Researcher: A binder for this site has to cover exposed aromatic rings while finding partners for the acidic and basic side chains around them. The target is a DUF4065 domain-containing protein from Staphylococcus, and the binder is a nanobody, numbered sequentially.

Target sequence: MDIARYILLLKPASPLKLQKLLYICYERFYKKTGTFMFGEKFLAYDYGPVVEDVYNQYRGKREILSINDAKTVYSISDEAVSPITYRLSKVENGEEIKEVVKSTVSEYSDVSAWDMVDITHKEDTAWTHARNEGRNTEITEDIILKAKPTE

Starting nanobody: QVQLQESGGGLVQAGGSLRLSCAASGTSFRIEYMGWYRQAPGKERELVASITRRGNTYYADSVKGRFTISRDNAKNTVYLQMNSLKPEDTAVYYCAVAIPSAGSSDYPTEYWGQGTQVTVSS

Backbone model:
Amino acid sequence: MDIARYILLLKPASPLKLQKLLYICYERFYKKTGTFMFGEKFLAYDYGPVVEDVYNQYRGKREILSINDAKTVYSISDEAVSPITYRLSKVENGEEIKEVVKSTVSEYSDVSAWDMVDITHKEDTAWTHARNEGRNTEITEDIILKAKPTE
Amino acid sequence: QVQLQESGGGLVQAGGSLRLSCAASGTSFRIEYMGWYRQAPGKERELVASITRRGNTYYADSVKGRFTISRDNAKNTVYLQMNSLKPEDTAVYYCAVAIPSAGSSDYPTEYWGQGTQVTVSS
């Protein structure tokens, strides 16, 4: 998933922290724009929201190295552009997506993965609401709209 | 070697109370997450209550207002106070903890207790 790669391009993160960053980006973008940042669904796992495909891709790793797709220089301008950043510039709302991801990664840069799990478990969050419906229940748009922001 | 010691289960009449305890030993790392799960015969194991290191709690709807989770970080112990017990609460109760793996605080190792039987008679 390109959003997960973009997060790792900005800052290395563990699989657990990556999932929490993905969720906060997704929630913020939806509350701001009324549209989803990406099509994958979040499930309310025991340690907070999880995108299952990303979970399976990085399962068992201690640390994920930054996905620096190399600063491959494209000579359209004097600036280097990563393939992920270029692809995001081409999607609808791509610049807003990049700004939400950049601001979120910056905000939580020094927050441990486990403190981010704690943030998702706060009273009246989307995760807490979804857990009331069952184990690993989908965090739906209706749940996000009625929940307090995850922060 | 991390070990979990559960206690406090038993037989109680409906409307009664029990307090479960689970003490973790054999680790010098902070326990980031502690939870109580239960499994009734023929049913899937479910999360009943959890508590994070900073004290944020979660409760399943079926136990809200009746059960209280707490933890003592100095003793590495989690408690479940179960009030107003119902026959539907009859299950084996398991504690679970998440402890950072050696060399990384971001990769938990999960540890599970052996389980303690709670039986609520009508």
């Amino acid at each position: 998933m390109d959003i997960a790669r973009y997060i790792l391009l900005l800052k290395p993160a563990s699989p657990l922290k990556l999932q929490k960053l993905l969720y906060i980006c997704y929630e913020r973008f939806y509350k701001k724009t009324g549209t989803f940042m990406f099509g994958e669904k979040f499930l309310a796992y025991d340690y907070g929201p999880v995108v299952e495909d990303v979970y399976n891709q990085y399962r068992g790793k201690r640390e994920i190295l930054s996905i620096n797709d190399a600063k491959t220089v494209y000579s359209i301008s004097d600036e280097a552009v990563s393939p992920i950043t270029y692809r995001l510039s081409k999607v609808e709302n791509g610049e807003e997506i990049k700004e939400v991801v950049k601001s979120t990664v910056s905000e939580y840069s020094d927050v441990s993965a486990w403190d981010m799990v704690d943030i998702t478990h706060k009273e009246d969050t989307a995760w807490t609401h979804a857990r009331n419906e069952g184990r690993n229940t989908e965090i739906t748009e209706d749940i996000i709209l009625k929940a307090k922001p995850t922060e | 070697q991390v070990q979990l010691q559960e206690s406090g289960g038993g037989l109680v009449q409906a409307g009664g109370s029990l307090r479960l305890s689970c003490a973790a030993s054999g680790t010098s790392f902070r326990i980031e997450y502690m939870g109580w799960y239960r499994q009734a015969p023929g049913k899937e194991r479910e999360l009943v209550a959890s508590i994070t290191r900073r004290g944020n709690t979660y409760y399943a709807d079926s136990v809200k207002g009746r059960f209280t989770i707490s933890r003592d970080n100095a003793k590495n112990t989690v408690y479940l106070q179960m009030n107003s017990l119902k026959p539907e609460d009859t299950a084996v109760y398991y504690c679970a903890v998440a402890i950072p793996s050696a060399g990384s605080s971001d990769y938990p190792t999960e540890y599970w207790g052996q389980g303690t039987q709670v039986t609520v008679s009508s």

Modeller: The structures and binding outcomes here are all predictions, with no measured affinities behind them.

Researcher: The first variant combines S28T and Y107E. S28, in CDR1, has no lasting contact, while Y107, in CDR3, rests against target P15, K61 and R62. Is it predicted to bind more tightly than the start?

Modeller: Yes, more tightly, so it becomes the parent. T28 stays clear of the target. E107 keeps P15 and R62 and hydrogen-bonds to the backbone of target L16. An acid plausibly suits this basic neighbourhood, though the swaps aren't separated.

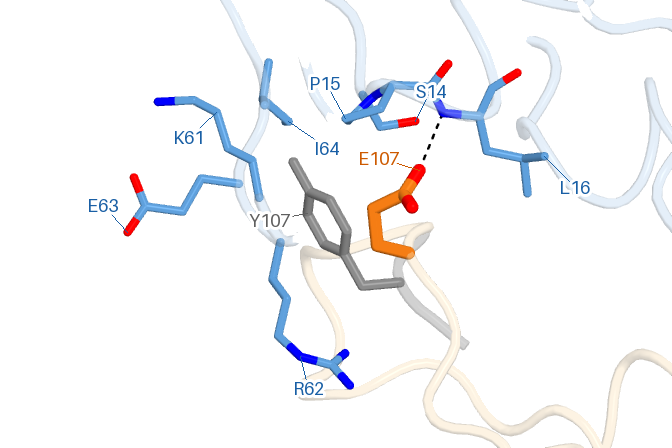
Y107E near target P15, L16 and R62, with the old side chain gray, the new one orange and target residues blue. In every panel, a dashed line is a polar contact in that particular model; only those that persist from model to model count as bonds in the text.

Researcher: Explain how E32P with E107R changes predicted binding. E32, in CDR1, lies against target W114, and E107 holds the L16 backbone.

Modeller: It erodes binding severely, leaving no reliable pose. Proline may distort CDR1, and arginine would bring positive charge toward target R62.

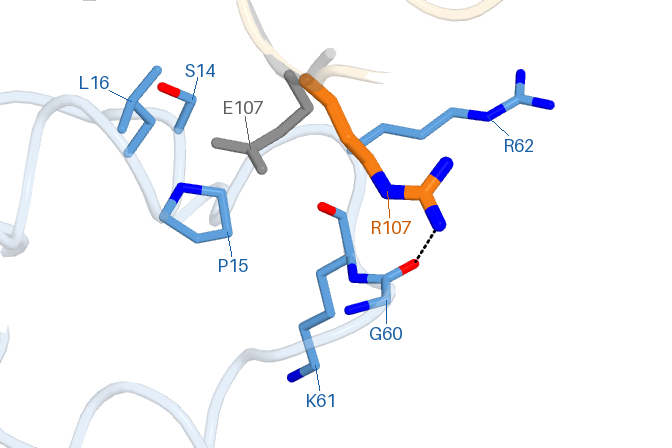
E107R near target L16, K61 and R62.

Researcher: Could E32D with E110L give a tighter modelled hold? E32 touches W114, and E110, in CDR3, hydrogen-bonds to target Y47.

Modeller: No, a far looser one, with no trustworthy placement. Leucine cannot make that hydrogen bond, and aspartate may be too short to cover W114.

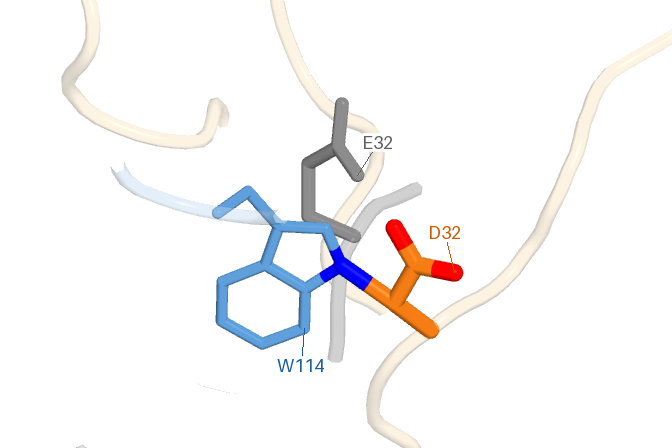
E32D beside target W114.

Researcher: True or false: E32R with T57N strengthens predicted binding. E32 meets W114, and T57, in CDR2, only grazes target H121.

Modeller: False; binding gets much weaker, and the complex is uncertain. Reversing the charge at 32 may matter, but no contacts confirm it.

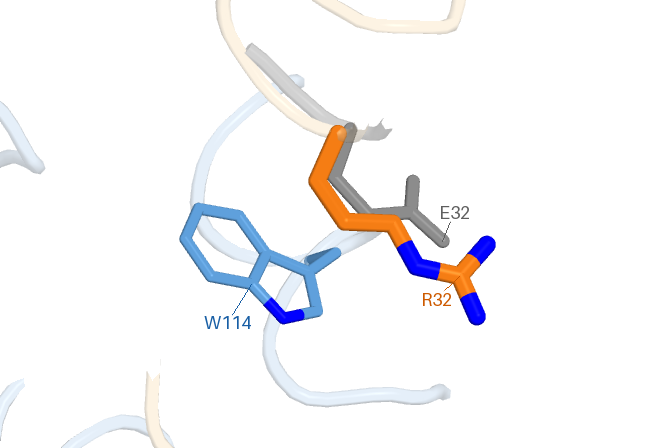
E32R beside target W114.

Researcher: Is the E32I and S104Y variant predicted to bind more tightly than the parent? E32 leans on W114, while S104, in CDR3, has no regular partner.

Modeller: No, far less tightly, without a dependable pose. Every replacement of E32 loses the pose, which suggests glutamate matters, but each comes with a second swap.

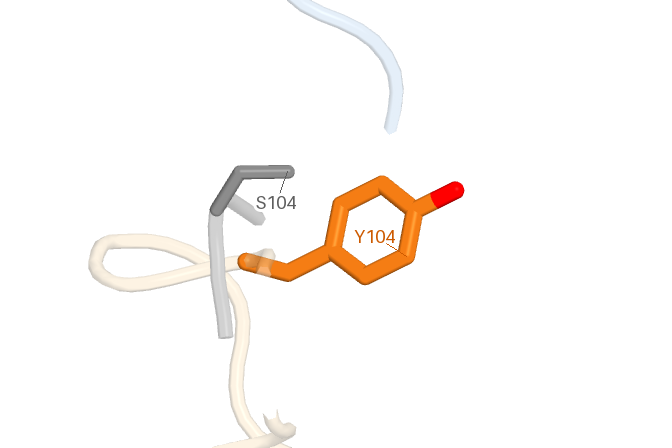
S104Y, with no target residue near enough to draw.

Researcher: What does D106F do to modelled binding? This CDR3 aspartate hydrogen-bonds to the backbone of target A113, and its own backbone bonds to W114.

Modeller: It erodes binding badly, and the nanobody no longer settles convincingly. This swap stands alone, so position 106 matters. A bulky ring probably cannot replace a small acid that anchors the loop.

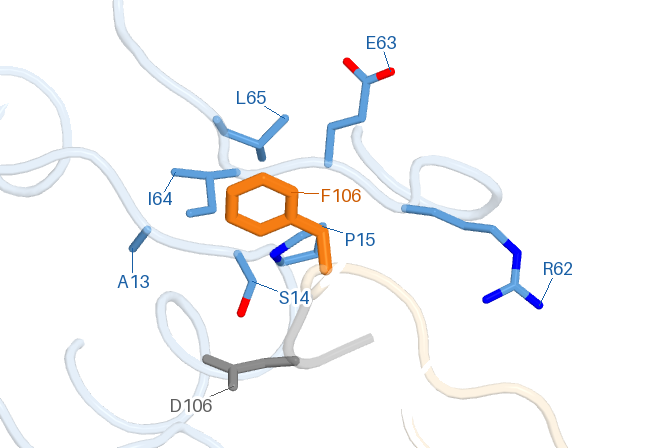
D106F laid onto the parent's pose, near target S14, P15 and R62.

Researcher: Could D106T with E107D tighten the predicted hold? D106 engages target A113 and W114, and E107 touches P15, L16 and R62.

Modeller: No, it loosens. T106 loses both partners and just brushes R62. D107 keeps the L16 bond and adds one to target S14, and binder R54 gains a backbone bond to target D118. Those gains apparently don't repay the lost anchor.

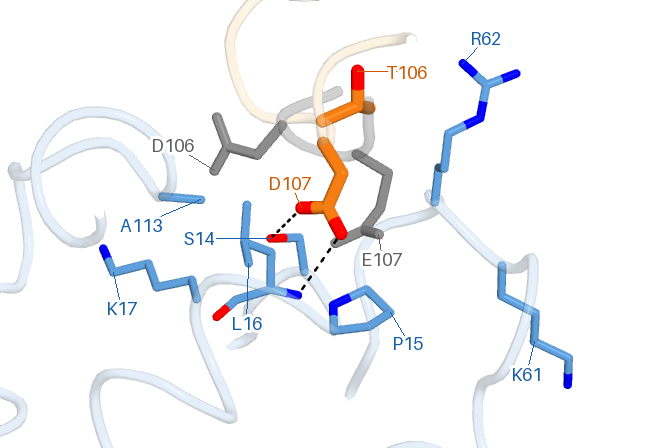
D106T and E107D near target S14, L16, R62 and A113.

Researcher: True or false: T52N with T109E strengthens computed binding. T52, in CDR2, hydrogen-bonds to target D118 and touches H121, while T109, in CDR3, skims R62.

Modeller: False; it gets much weaker. E109 lies against R62, but N52 hardly reaches D118. Binder Y37 loses its bond to target D46, R53 its salt bridge to target D115, and Y58 its contact with target R131. Such scattered losses suggest the whole nanobody shifts.

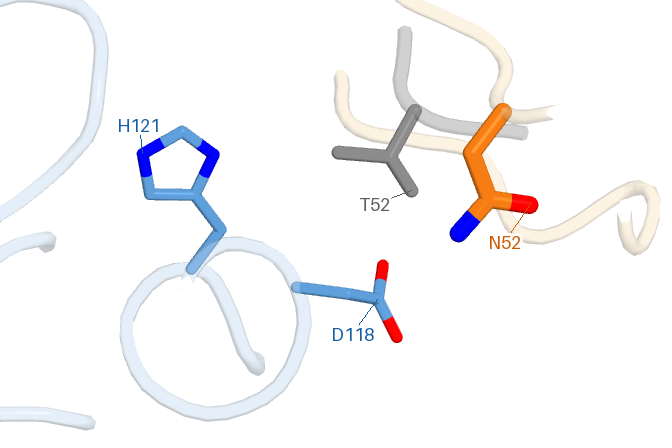
T52N beside target D118 and H121.

Researcher: Is the R53K and P100Q variant expected to bind more tightly? R53, in CDR2, pairs with target D115, and P100, in CDR3, grazes W114.

Modeller: No, less tightly. K53 keeps the salt bridge and Q100 still grazes W114, though binder N56 loses its packing against D118. The contacts explain little; losing proline may make CDR3 floppier.

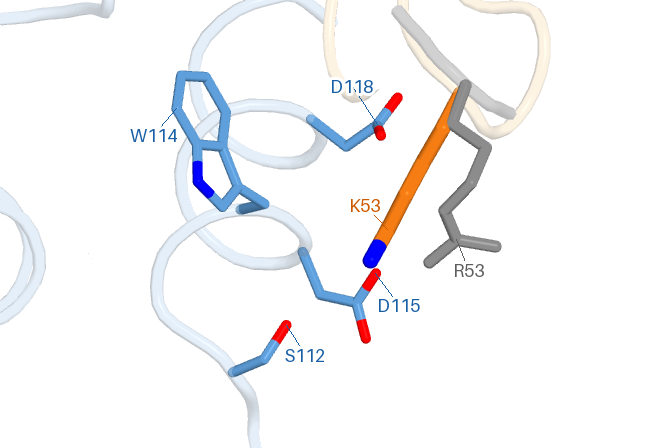
R53K near target W114, D115 and D118.

Researcher: How does Y33I with E107Y change predicted binding? Y33, in CDR1, sits against target Y47 and W114, and E107 bonds to the L16 backbone.

Modeller: It erodes binding sharply. I33 still touches both rings, but Y107 retains only P15. Binder P100 gains contact with W114 as A98 loses it, and binder E110 comes close to the like charge of target D46. The missing bond and that repulsion could both contribute.

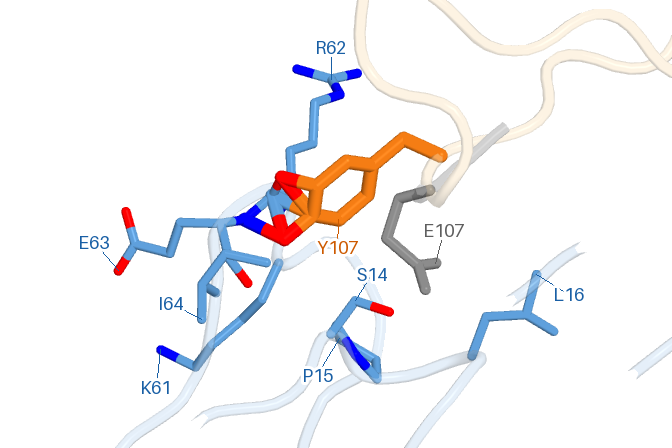
E107Y near target P15, L16 and R62.

Researcher: Could Y58T give a tighter modelled hold? Y58, in CDR2, lies along target W127 and R131.

Modeller: No, the hold stays similar, and the parent is kept. T58 touches W127 but not R131, so the large ring seems dispensable.

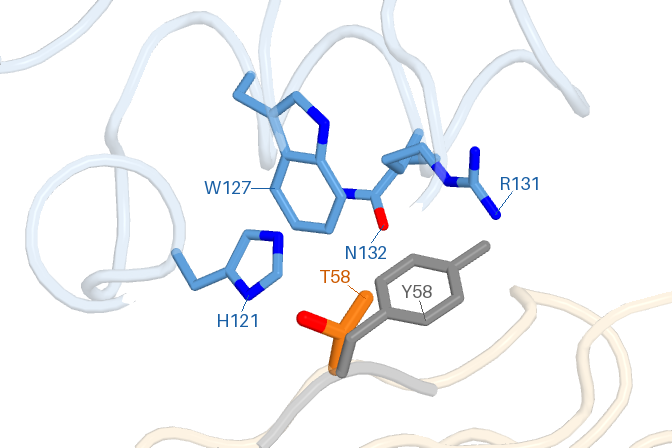
Y58T near target W127 and R131.

Researcher: True or false: Y58R, replacing that same tyrosine against W127 and R131, strengthens predicted binding.

Modeller: False; it gets far weaker, with no credible pose. Since threonine is tolerated, the likely trouble is a long, positive side chain facing target R131.

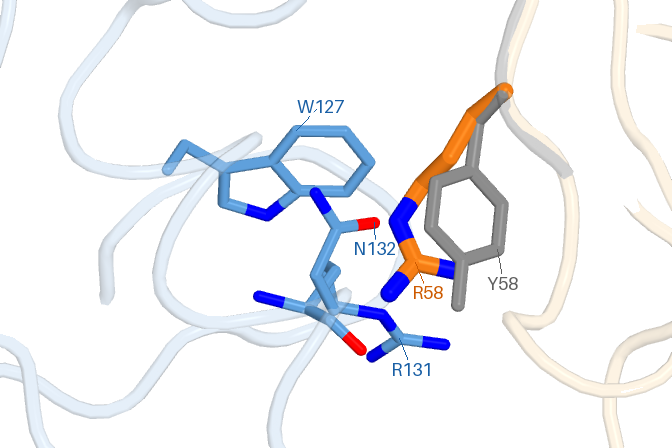
Y58R laid onto the parent's pose, near target W127, R131 and N132.

Researcher: Is the Y33F and S104G variant predicted to bind more tightly? Y33 contacts target Y47 and W114, and S104 has no steady partner.

Modeller: Yes, more tightly, and it becomes the parent. F33 keeps both rings, G104 brushes target R62, and binder L47 now meets target D46. Dropping the hydroxyl may suit the aromatic patch, or glycine may ease the CDR3 turn.

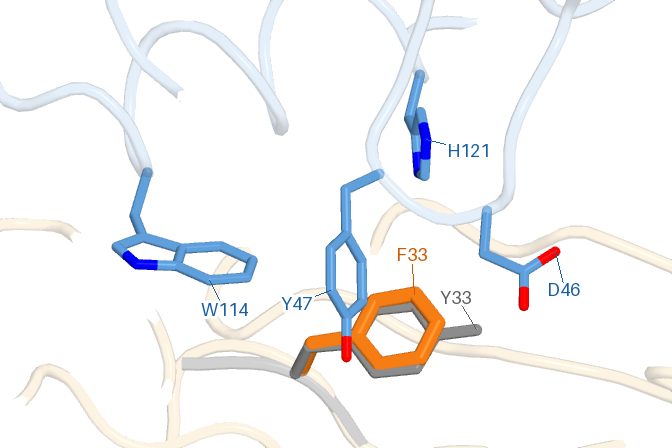
Y33F near target D46, Y47 and W114.

Researcher: Explain what G103N with S105H does to modelled binding. In CDR3, the G103 backbone hydrogen-bonds to target R62, and S105 rests against that arginine.

Modeller: It erodes binding. H105 bonds to R62 and binder D106 picks up target S14, but N103 loses contact. Binder L47 leaves target D46, and binder N56 leaves H121 and K122. The loop may need glycine's flexibility at 103.

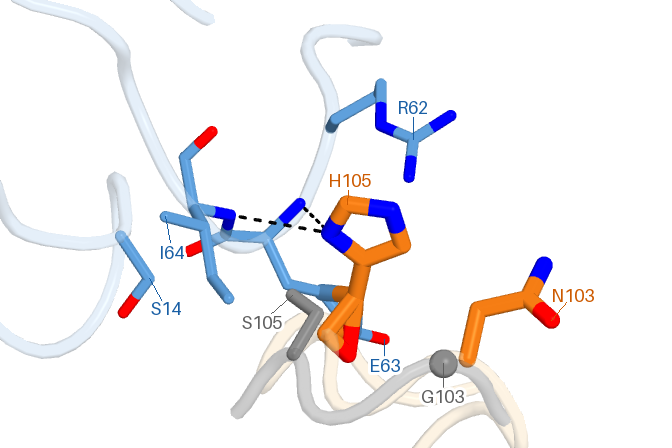
G103N and S105H near target S14, R62 and E63.

Researcher: Could Y58D tighten the predicted hold? The parent's tyrosine still lies along target W127 and R131.

Modeller: Yes, it tightens, making this the parent. D58 keeps W127 and forms a salt bridge with R131. Binder N56 adds a bond to the D118 backbone, although some packing against target D46, Y47 and K122 goes. Charge pairing fits the whole series, with neutral threonine tolerated, arginine disfavoured and aspartate favoured.

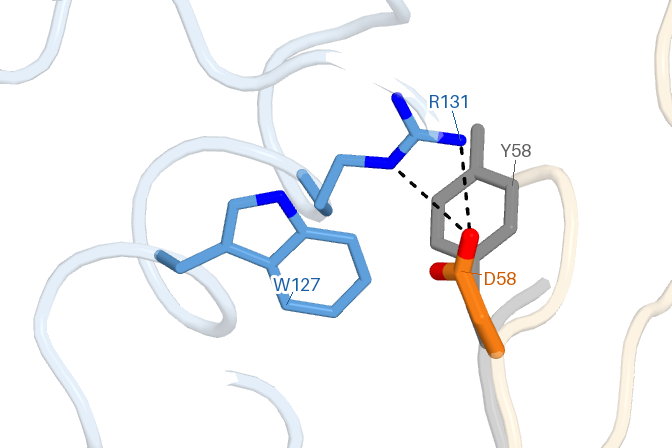
Y58D beside target W127 and R131.

Researcher: True or false: F33L with E107F strengthens computed binding. F33 spans target Y47 and W114, and E107 touches P15, L16 and R62.

Modeller: False; it gets much weaker. L33 reaches only Y47, and F107 merely skims K61 and R62, though binder D106 gains S14. Losing both the W114 contact and the L16 bond is the likely cost.

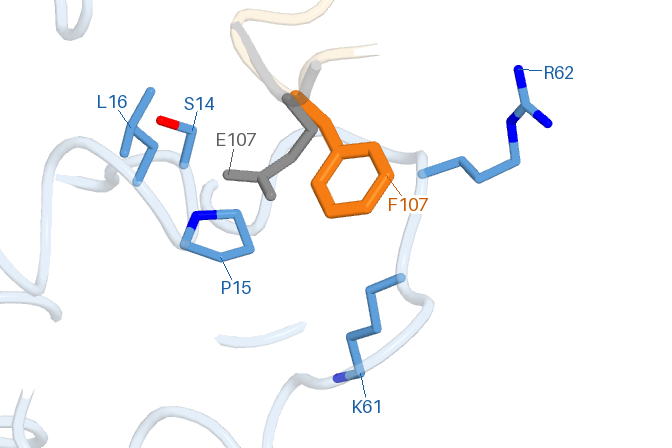
E107F near target L16, K61 and R62.

Researcher: Which design comes out best overall?

Modeller: The one carrying S28T, Y33F, Y58D, S104G and Y107E. It is predicted to bind far better than the start, with a confidently modelled interface.

Final nanobody: QVQLQESGGGLVQAGGSLRLSCAASGTTFRIEFMGWYRQAPGKERELVASITRRGNTDYADSVKGRFTISRDNAKNTVYLQMNSLKPEDTAVYYCAVAIPSAGGSDEPTEYWGQGTQVTVSS

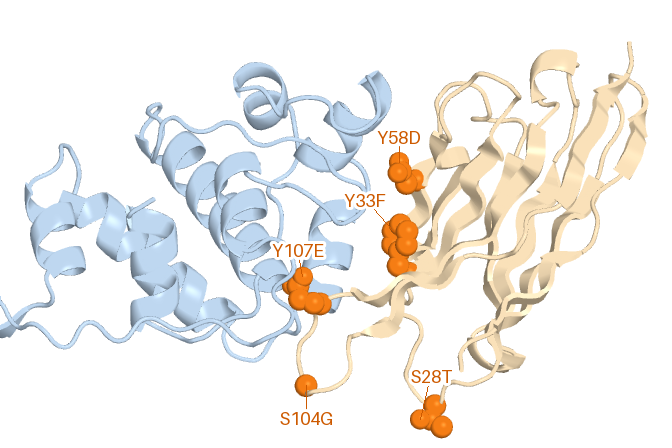
The final complex, with the target pale blue, the binder pale orange and side chains that differ from the start as orange spheres.

Researcher: So what does this target want from a binder?

Modeller: The predictions favour small acids in specific places: D58 opposite target R131, D106 at the A113 backbone, and E107 at the L16 backbone beside R62. They favour an aromatic ring at binder 33 across target Y47 and W114, supported by E32, A98, P108 and E110. The target's acids take hydrogen-bond donors and positive charge, with binder T52 and N56 at D118, R54 at D115 and Y37 at D46. Glycines at 103 and 104 appear to suit CDR3.

The clearest things to avoid are arginine at 58 and a bulky ring at 106. The predictions also disfavour replacing E32, putting aliphatic residues at 33, and putting rings or positive charge at 107, though those lessons rest on paired swaps.